# Reshaping a nanobody against a GIY-YIG nuclease family protein

The target is a bacterial GIY-YIG nuclease family protein: MAWVYILRCADGSYYVGSTRNLAARVDQHNAGSGATYTRTRRPVELVFFEETDSIAEAYAWEKRIQGWSRVKREALIRRDFEGLKGLGKHRVEPG

The starting nanobody, numbered sequentially along its chain, is: QVQLQESGGGLVQAGGSLRLSCAASGNISGGDPMGWYRQAPGKEREFVAAINGSGITLYADSVKGRFTISRDNAKNTVYLQMNSLKPEDTAVYYCASLSRNYWGQGTQVTVSS

Predicted starting complex, target first:
Amino acid sequence: MAWVYILRCADGSYYVGSTRNLAARVDQHNAGSGATYTRTRRPVELVFFEETDSIAEAYAWEKRIQGWSRVKREALIRRDFEGLKGLGKHRVEPG
Amino acid sequence: QVQLQESGGGLVQAGGSLRLSCAASGNISGGDPMGWYRQAPGKEREFVAAINGSGITLYADSVKGRFTISRDNAKNTVYLQMNSLKPEDTAVYYCASLSRNYWGQGTQVTVSS
Repeated sequence: MAWVYILRCADGSYYVGSTRNLAARVDQHNAGSGATYTRTRRPVELVFFEETDSIAEAYAWEKRIQGWSRVKREALIRRDFEGLKGLGKHRVEPG
Repeated sequence: QVQLQESGGGLVQAGGSLRLSCAASGNISGGDPMGWYRQAPGKEREFVAAINGSGITLYADSVKGRFTISRDNAKNTVYLQMNSLKPEDTAVYYCASLSRNYWGQGTQVTVSS
């Protein structure tokens, strides 16, 4: 079991990650021991998370989401896609 | 504006149970992840549990198997069922809208030995 997730940083930017233990990872980010990017942009807020069957799948989703526009990531956060299994079939809804 | 109000805290003996409620007022969508945090005196606020819009739940290791988070979107309410309570669970419990950075004022849970 693994997780793909999105944090909103204090400067309004997003951080996308994957992990085997999401609760511990979010604590690490806010403690300043998570990643260089988030350490200087704390506090961070978990705004999206989904479970995957494997860390390889979570990492694949991480890389895919990292290539998305901010608008598309925000649409995912608002749950317009009904989770990850519907992602390939849906489009970002016009605002 | 969204306001979050926790209730259901109190004093309970070890091994007992409590159910916390978090009522949201305002425009909070059923797709927003919601969560519970707690802070004991002299300690940092720590994550307890979260539920996302798909109903997927996430728990801190210290509460897994004992606590259950759920939500009722019709009532704009999130619940935390706390079973098998331990003195170490004593804290002020805060409800939060994770995506919108809204926090409640907290409800005290005290577990006596």

Every structure and binding outcome here is a computational prediction, not a measurement.

## 1. G53D, S54D and L58I

In the starting binder, our first parent, Gly53 grazes the target's Arg79, Ser54 hydrogen-bonds to its Glu50, and Leu58 rests against its Leu22, Ala23 and Phe49. With these three CDR2 swaps, the candidate is predicted to bind more weakly than the parent.

No reliable pose emerges, and the swaps are dropped. Asp54 may repel the target's Glu50, though the other changes could matter too.

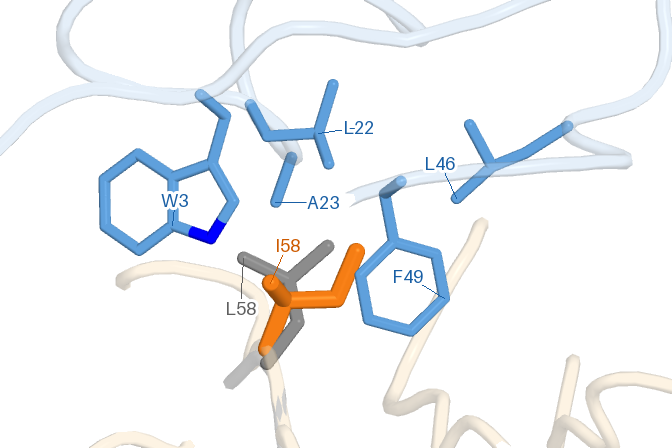
L58I, with the old side chain in gray, the new one in orange, and target residues including Leu22, Ala23 and Phe49 in blue. Each close-up shows one of several predicted models, with close polar atoms joined by dashes; some don't hold up in repeat predictions, and the text doesn't count them.

## 2. T57S, L98I and S99T

The binder's Thr57 brushes target Trp3. In CDR3, Leu98 skims target Arg8, Leu46 and Val47, while Ser99's backbone hydrogen-bonds to that arginine. After the swaps, the binder is expected to bind more loosely.

Its placement is uncertain, so contacts cannot explain why such conservative changes hurt. The parent stays.

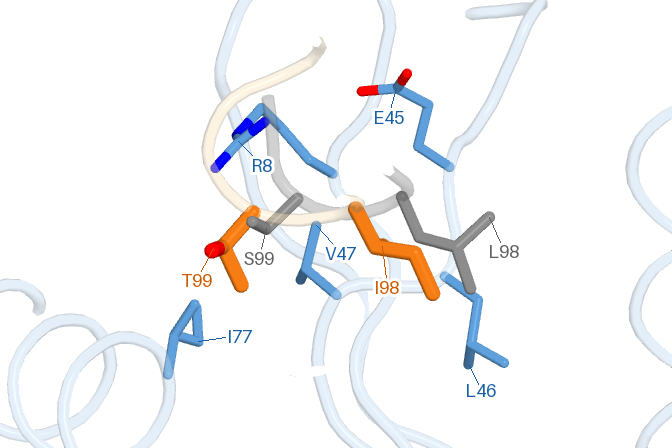
S99T and L98I beside target Arg8, Leu46 and Val47.

## 3. N52Y

The binder's Asn52 lies against target Phe49 and hydrogen-bonds to its backbone. When you put tyrosine there, predicted affinity falls.

There is no dependable pose, but this rejected swap stands alone, so the loss is its own. A short amide probably reaches the target backbone in a way that a bulky ring cannot.

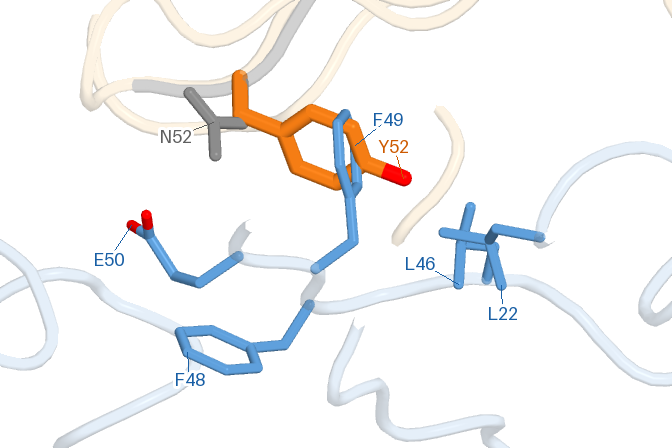
N52Y overlaid on the parent's pose, near target Phe48, Phe49 and Glu50.

## 4. P33S, S97G and S99Q

Pro33, in the binder's CDR1, lightly touches target Val47 and Phe49. Binder Ser97 has no steady partner, and Ser99 makes its backbone bond to target Arg8. With these swaps, the modelled complex weakens.

The candidate finds no clear pose and is set aside. Losing a proline and adding a glycine could make the loops floppier and costlier to order.

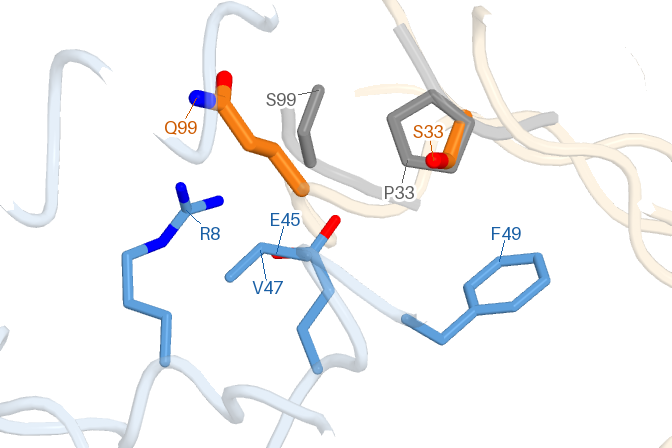
S99Q and P33S on the parent's pose, with target Arg8, Val47 and Phe49.

## 5. P33V

This swap changes only the binder's Pro33, with its glancing contact to target Val47 and Phe49. The variant's predicted binding surpasses the parent's.

Val33 now sits snugly against both residues, and the backbone of binder Leu98 gains a hydrogen bond to target Arg8. A compact, branched hydrocarbon seems to fill this greasy spot better than proline's ring. This candidate becomes the parent.

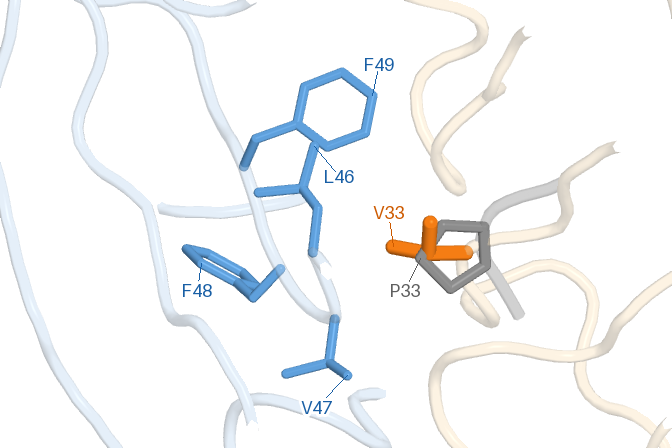
P33V beside target Leu46, Val47, Phe48 and Phe49.

## 6. V33W, S54T and Y59S

The binder's Val33 leans on target Val47 and Phe49, Ser54 bonds to target Glu50, and Tyr59 grazes target Ala23. If the binder acquires these swaps, the complex is predicted to be far less stable.

No trustworthy pose results. Tryptophan may be too large for the space valine fills, although its effect is not isolated. The parent stands.

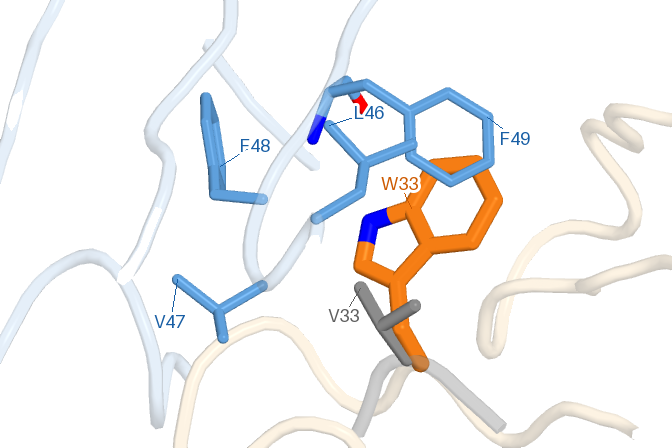
V33W superimposed on the parent's pose, near target Val47 and Phe49.

## 7. Y59F, S99D and N101Q

In the parent, Tyr59 brushes target Ala23, Ser99 now hydrogen-bonds to the backbone of target Ile77, and Asn101 rests on target Arg8. This candidate is computed to bind more weakly than the parent.

Phe59 and Gln101 keep the old contacts. Asp99 lies against target Ile77 and forms a salt bridge and a backbone hydrogen bond with target Arg8. These attractive contacts do not explain the loss; perhaps stripping water from the carboxylate costs more than they repay. Nothing is kept.

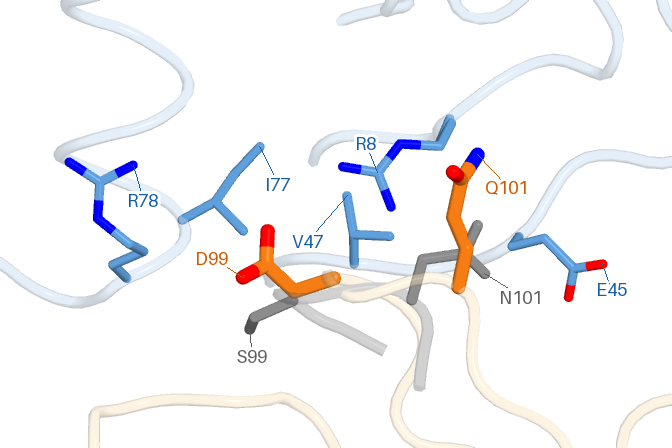
S99D and N101Q with target Arg8, Ile77 and Arg78.

## 8. G31N, I51V and Y59Q

All three binder residues make only faint contact: Gly31 with target Ile77 and Arg79, Ile51 with target Phe49, and Tyr59 with target Ala23. After the swaps, the binder is expected to bind tighter.

Asn31 settles against target Arg79, while Val51 and Gln59 remain peripheral. A polar side chain reaching this charged loop residue is a plausible source of the gain, though no candidate tests it alone. All three swaps enter the parent.

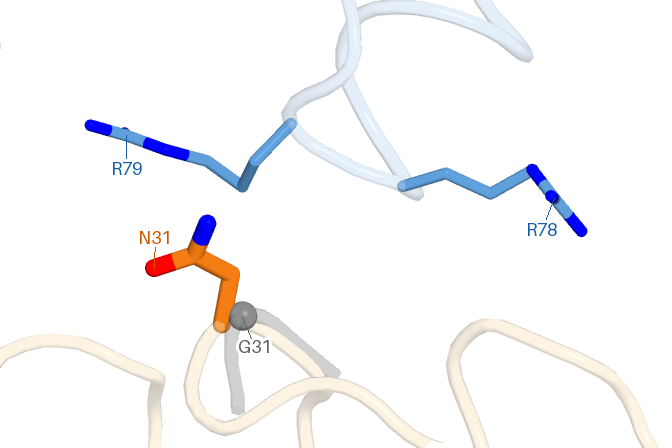
G31N next to target Arg78 and Arg79.

## 9. N52K, L58Y and S99F

The binder's Asn52 holds the backbone of target Phe49, Leu58 covers target Leu22 and Ala23, and Ser99 now only skims target Arg8, Val47 and Ile77. When you make these swaps, predicted affinity falls sharply.

The candidate cannot be placed reliably and is discarded. Every new side chain is larger, so crowding may compound the loss of the asparagine.

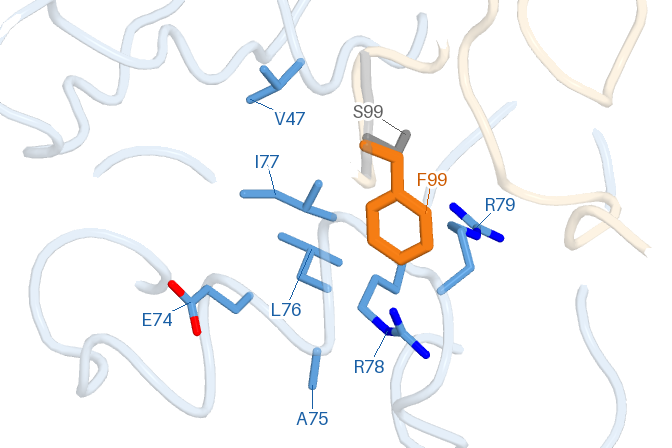
S99F on the parent's pose, among target Val47, Ile77 and Arg78.

## 10. V51G, N52A and L58Q

The binder's Val51 grazes target Phe49, Asn52 bonds to that residue's backbone, and Leu58 meets target Leu22 and Ala23. Owing to these swaps, the modelled complex weakens greatly.

No convincing pose appears, and the parent remains. Alanine cannot make a side-chain hydrogen bond, and polar glutamine may suit the nonpolar patch poorly.

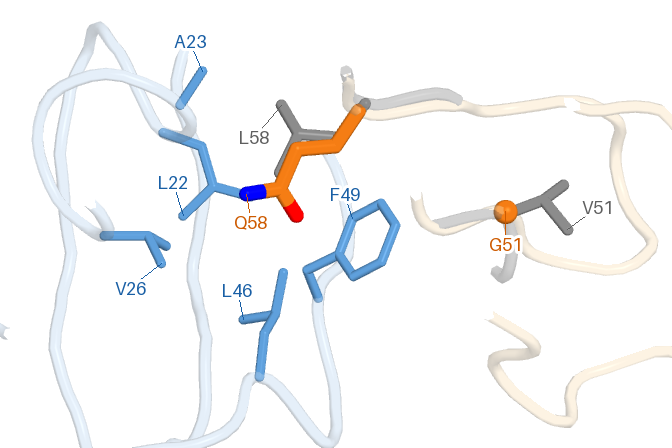
L58Q and V51G overlaid on the parent's pose, with target Leu22, Ala23 and Phe49.

## 11. A50F, I56W and L98Y

The binder's Ala50 and Ile56 both press on target Phe49, with Ile56 also reaching target Trp3. Leu98's backbone bonds to target Arg8. Predicted binding by this variant trails far behind the parent's.

Its pose is unresolved, and the set is dropped. Two big rings around target Phe49 could overcrowd that surface, but a joint failure does not condemn each swap.

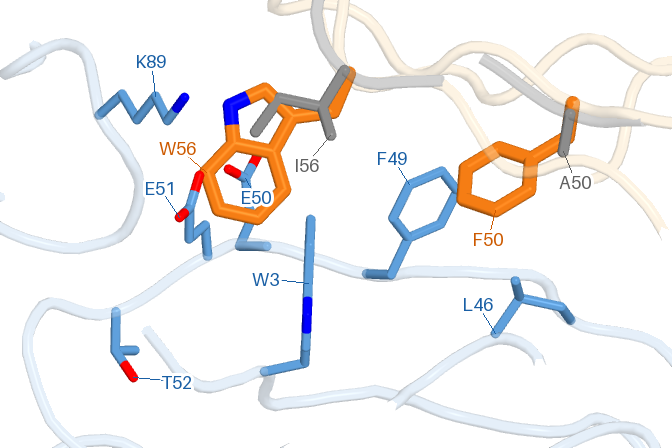
I56W and A50F on the parent's pose, near target Trp3, Phe49 and Glu50.

## 12. N52L, S54H and S99I

The binder's Asn52 and Ser54 hydrogen-bond to the target strand at Phe49 and Glu50, while Ser99 sits loosely by target Arg8, Val47 and Ile77. Given these swaps, the complex is expected to be much less stable.

The binder has no settled position, and the parent is retained. Leucine is about asparagine's size but lacks its amide, so lost hydrogen bonding may contribute.

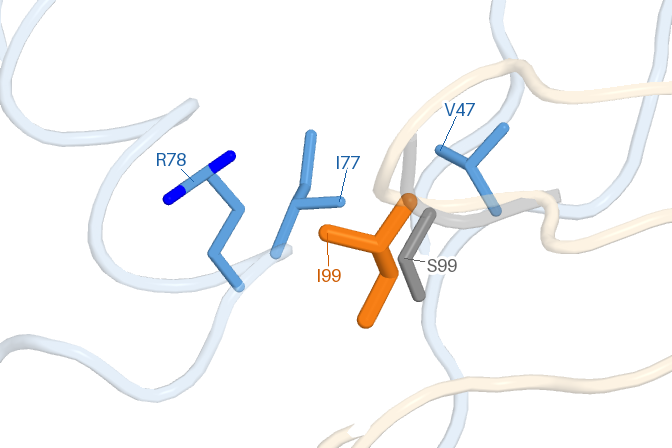
S99I superimposed on the parent's pose, beside target Val47, Ile77 and Arg78.

## 13. N31D, N52R and L58W

In the binder, Asn31 rests on target Arg79, Asn52 on target Phe49, and Leu58 on target Leu22 and Ala23. This candidate is predicted to bind far more weakly than the parent.

It yields no credible pose and is not kept. Asp31 could in principle attract the target's arginine, but the bulk added at binder positions 52 and 58 may outweigh any benefit.

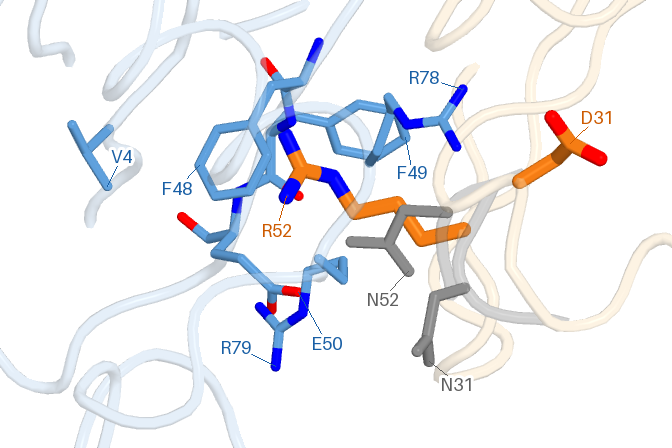
N52R and N31D on the parent's pose, with target Phe49, Arg78 and Arg79.

## 14. A50Q, V51P and N52Y

These consecutive binder residues all meet target Phe49: Ala50 closely, Val51 marginally, and Asn52 with a hydrogen bond. After the swaps, the binder is expected to bind much more loosely.

The pose is uncertain, and the parent stays. N52Y was already unfavorable alone, and proline may also distort the strand leading into CDR2.

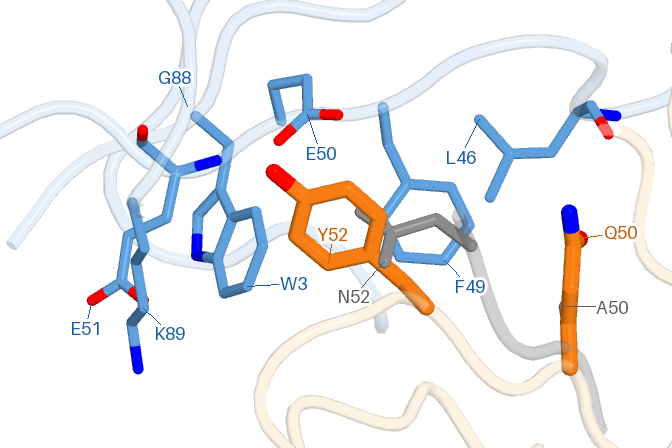
N52Y and A50Q overlaid on the parent's pose, near target Trp3, Leu46 and Phe49.

## 15. N52L, L58T and R100Q

Binder Asn52 bonds to target Phe49, Leu58 contacts target Leu22 and Ala23, and Arg100 sits near the similarly charged target Arg78. When you introduce these swaps, computed affinity drops steeply.

No firm pose emerges, and the swaps are abandoned. Any relief from charge repulsion appears too small to offset the other changes, which again include losing Asn52.

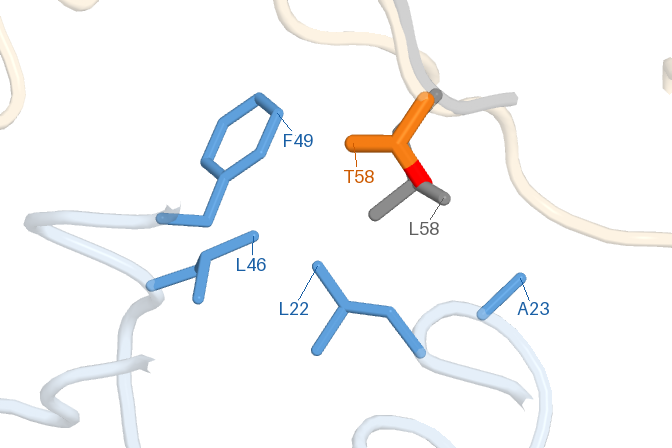
L58T on the parent's pose, beside target Leu22, Ala23 and Phe49.

## 16. I56S, L58V and L98Y

The binder's Ile56 lies against target Trp3 and Phe49, Leu58 lies against target Leu22 and Ala23, and Leu98 bonds through its backbone to target Arg8. With these swaps, the modelled complex strengthens greatly.

Tyr98 keeps the backbone bond, nestles among target Arg8, Tyr14, Val47 and Ile77, and hydrogen-bonds to Tyr14. Val58 contacts target Leu22 and Phe49, while Ser56 only grazes the latter. Elsewhere, binder Asn31 gains a hydrogen bond to the backbone of target Arg78, and Val33 reaches target Phe48.

There are costs: binder Ser54 loses its bond to target Glu50, Asn101 leaves target Arg8, and binder Glu46 approaches the similarly charged target Asp27. Tyrosine plausibly drives the gain, since its ring and hydroxyl suit a partly greasy, partly polar pocket, but the smaller CDR2 residues may help too. All three swaps carry forward.

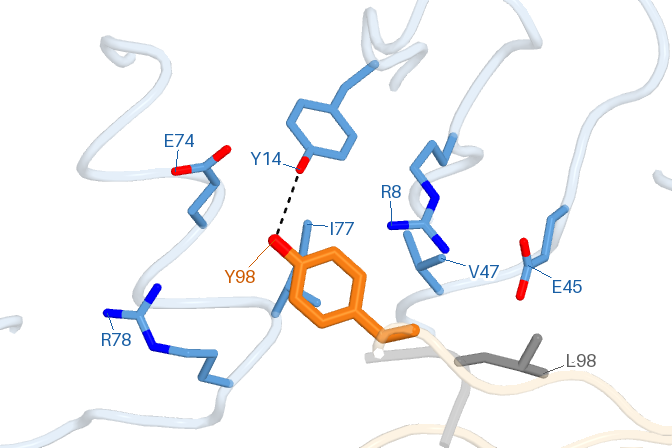
L98Y among target Arg8, Tyr14, Val47 and Ile77.

## 17. N31A, V58L and Y98H

Binder Asn31 engages target Arg78 and Arg79, Val58 meets target Leu22 and Phe49, and Tyr98 fills the pocket by target Tyr14. This variant's predicted binding falls far short of the parent's.

Ala31 keeps the Arg79 contact but loses the hydrogen bond, Leu58 adds target Ala23, and His98 retains only target Val47. Binder Val33 also lets go of target Phe48, and binder Phe47 loses its backbone bond to target Asp27, although the charge clash there eases. Histidine may be too short to span the pocket. The parent is unchanged.

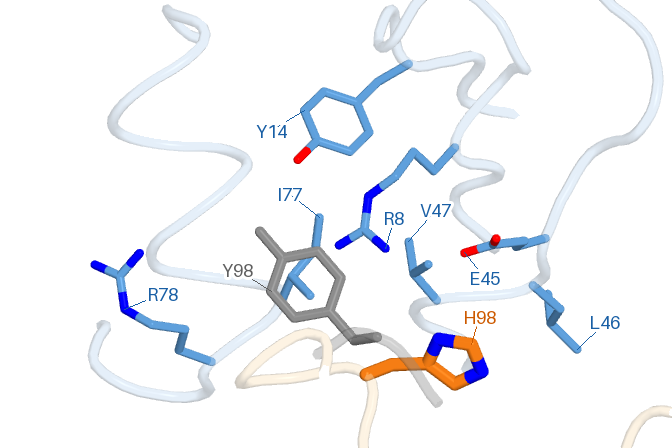
Y98H with target Arg8, Tyr14, Val47 and Ile77.

## 18. N31L, S97R and Y98K

The binder's Asn31 bonds to the backbone of target Arg78, Ser97's backbone bonds to target Glu45, and Tyr98 bonds to target Arg8 and Tyr14. If the binder takes these swaps, the complex is predicted to be far less stable.

No reliable placement is found, and the candidate is dropped. The swaps remove the aromatic ring and add positive charge near target Arg8, either of which could hurt.

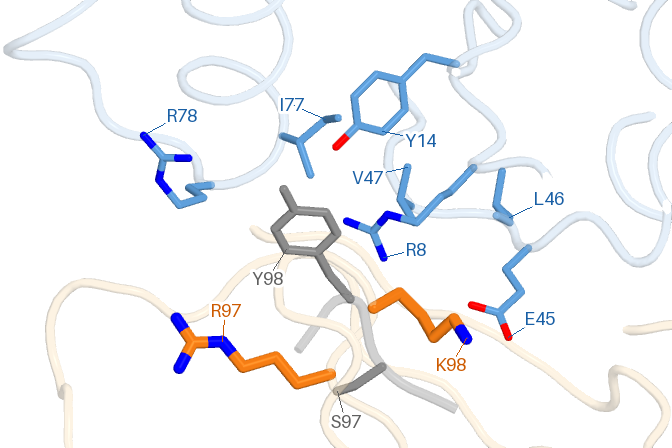
Y98K and S97R near target Arg8, Tyr14 and Glu45.

## 19. G53D, S97I and Y98D

Binder Gly53 brushes target Arg79, Ser97 bonds to target Glu45, and Tyr98 spans target Arg8, Tyr14, Val47 and Ile77. This candidate is computed to bind more weakly than the parent.

Asp53 only skims target Arg79 and Lys85, while Ile97 and Asp98 just reach target Glu45. Binder Val58 gains target Ala23, but Asn31, Ala50 and Asp61 lose their holds on target Arg78, Phe49 and Asn21, respectively. Asp98 forms no salt bridge with target Arg8, and the vacated pocket probably contributes to the loss. The parent stands.

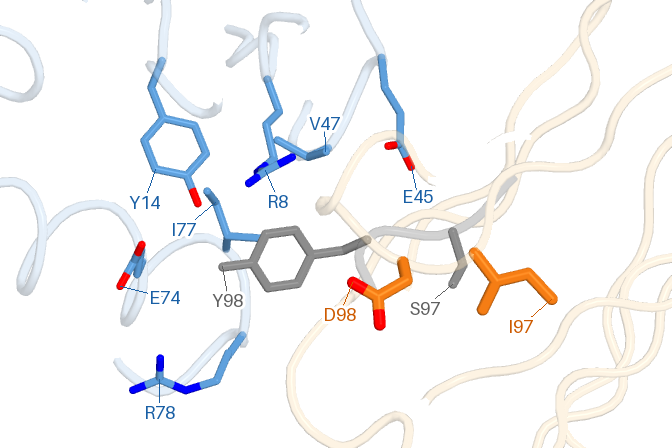
Y98D and S97I beside target Arg8, Tyr14 and Glu45.

## What this target wants from a binder

The best design is candidate 16, predicted to bind far better than the start. It carries G31N, P33V, I51V, I56S, L58V, Y59Q and L98Y: QVQLQESGGGLVQAGGSLRLSCAASGNISGNDVMGWYRQAPGKEREFVAAVNGSGSTVQADSVKGRFTISRDNAKNTVYLQMNSLKPEDTAVYYCASYSRNYWGQGTQVTVSS

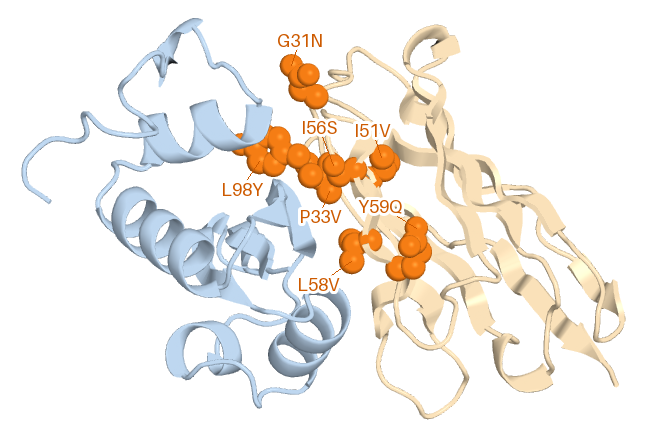
The final complex, with the target in pale blue, the binder in pale orange, and side chains that differ from the start as orange spheres.

The predictions favor compact nonpolar side chains around the target's Val47 to Phe49 strand, supplied by binder Val33, Ala50 and Val58. Of the kept swaps, only P33V is shown to help on its own. They also favor asparagine at binder position 52, bonding to that strand's backbone; every candidate that replaces it fares worse.

Beside the strand, the favored design has Tyr98 filling the pocket formed by target Arg8, Tyr14, Val47 and Ile77, and Asn31 reaching target Arg78 and Arg79. The binder's framework contributes as well, though it is never varied: Tyr37 bonds to the backbone of target Leu46, Phe47 rests on target Ala23, Val26 and Leu46, and Asp61 bonds to target Asn21.

Mostly on the evidence of combined swaps, the predictions disfavor large rings at binder positions 33, 50, 52, 56 and 58, and histidine or charged residues at 98. They lean toward a close fit and well-placed neutral hydrogen bonds over added charge.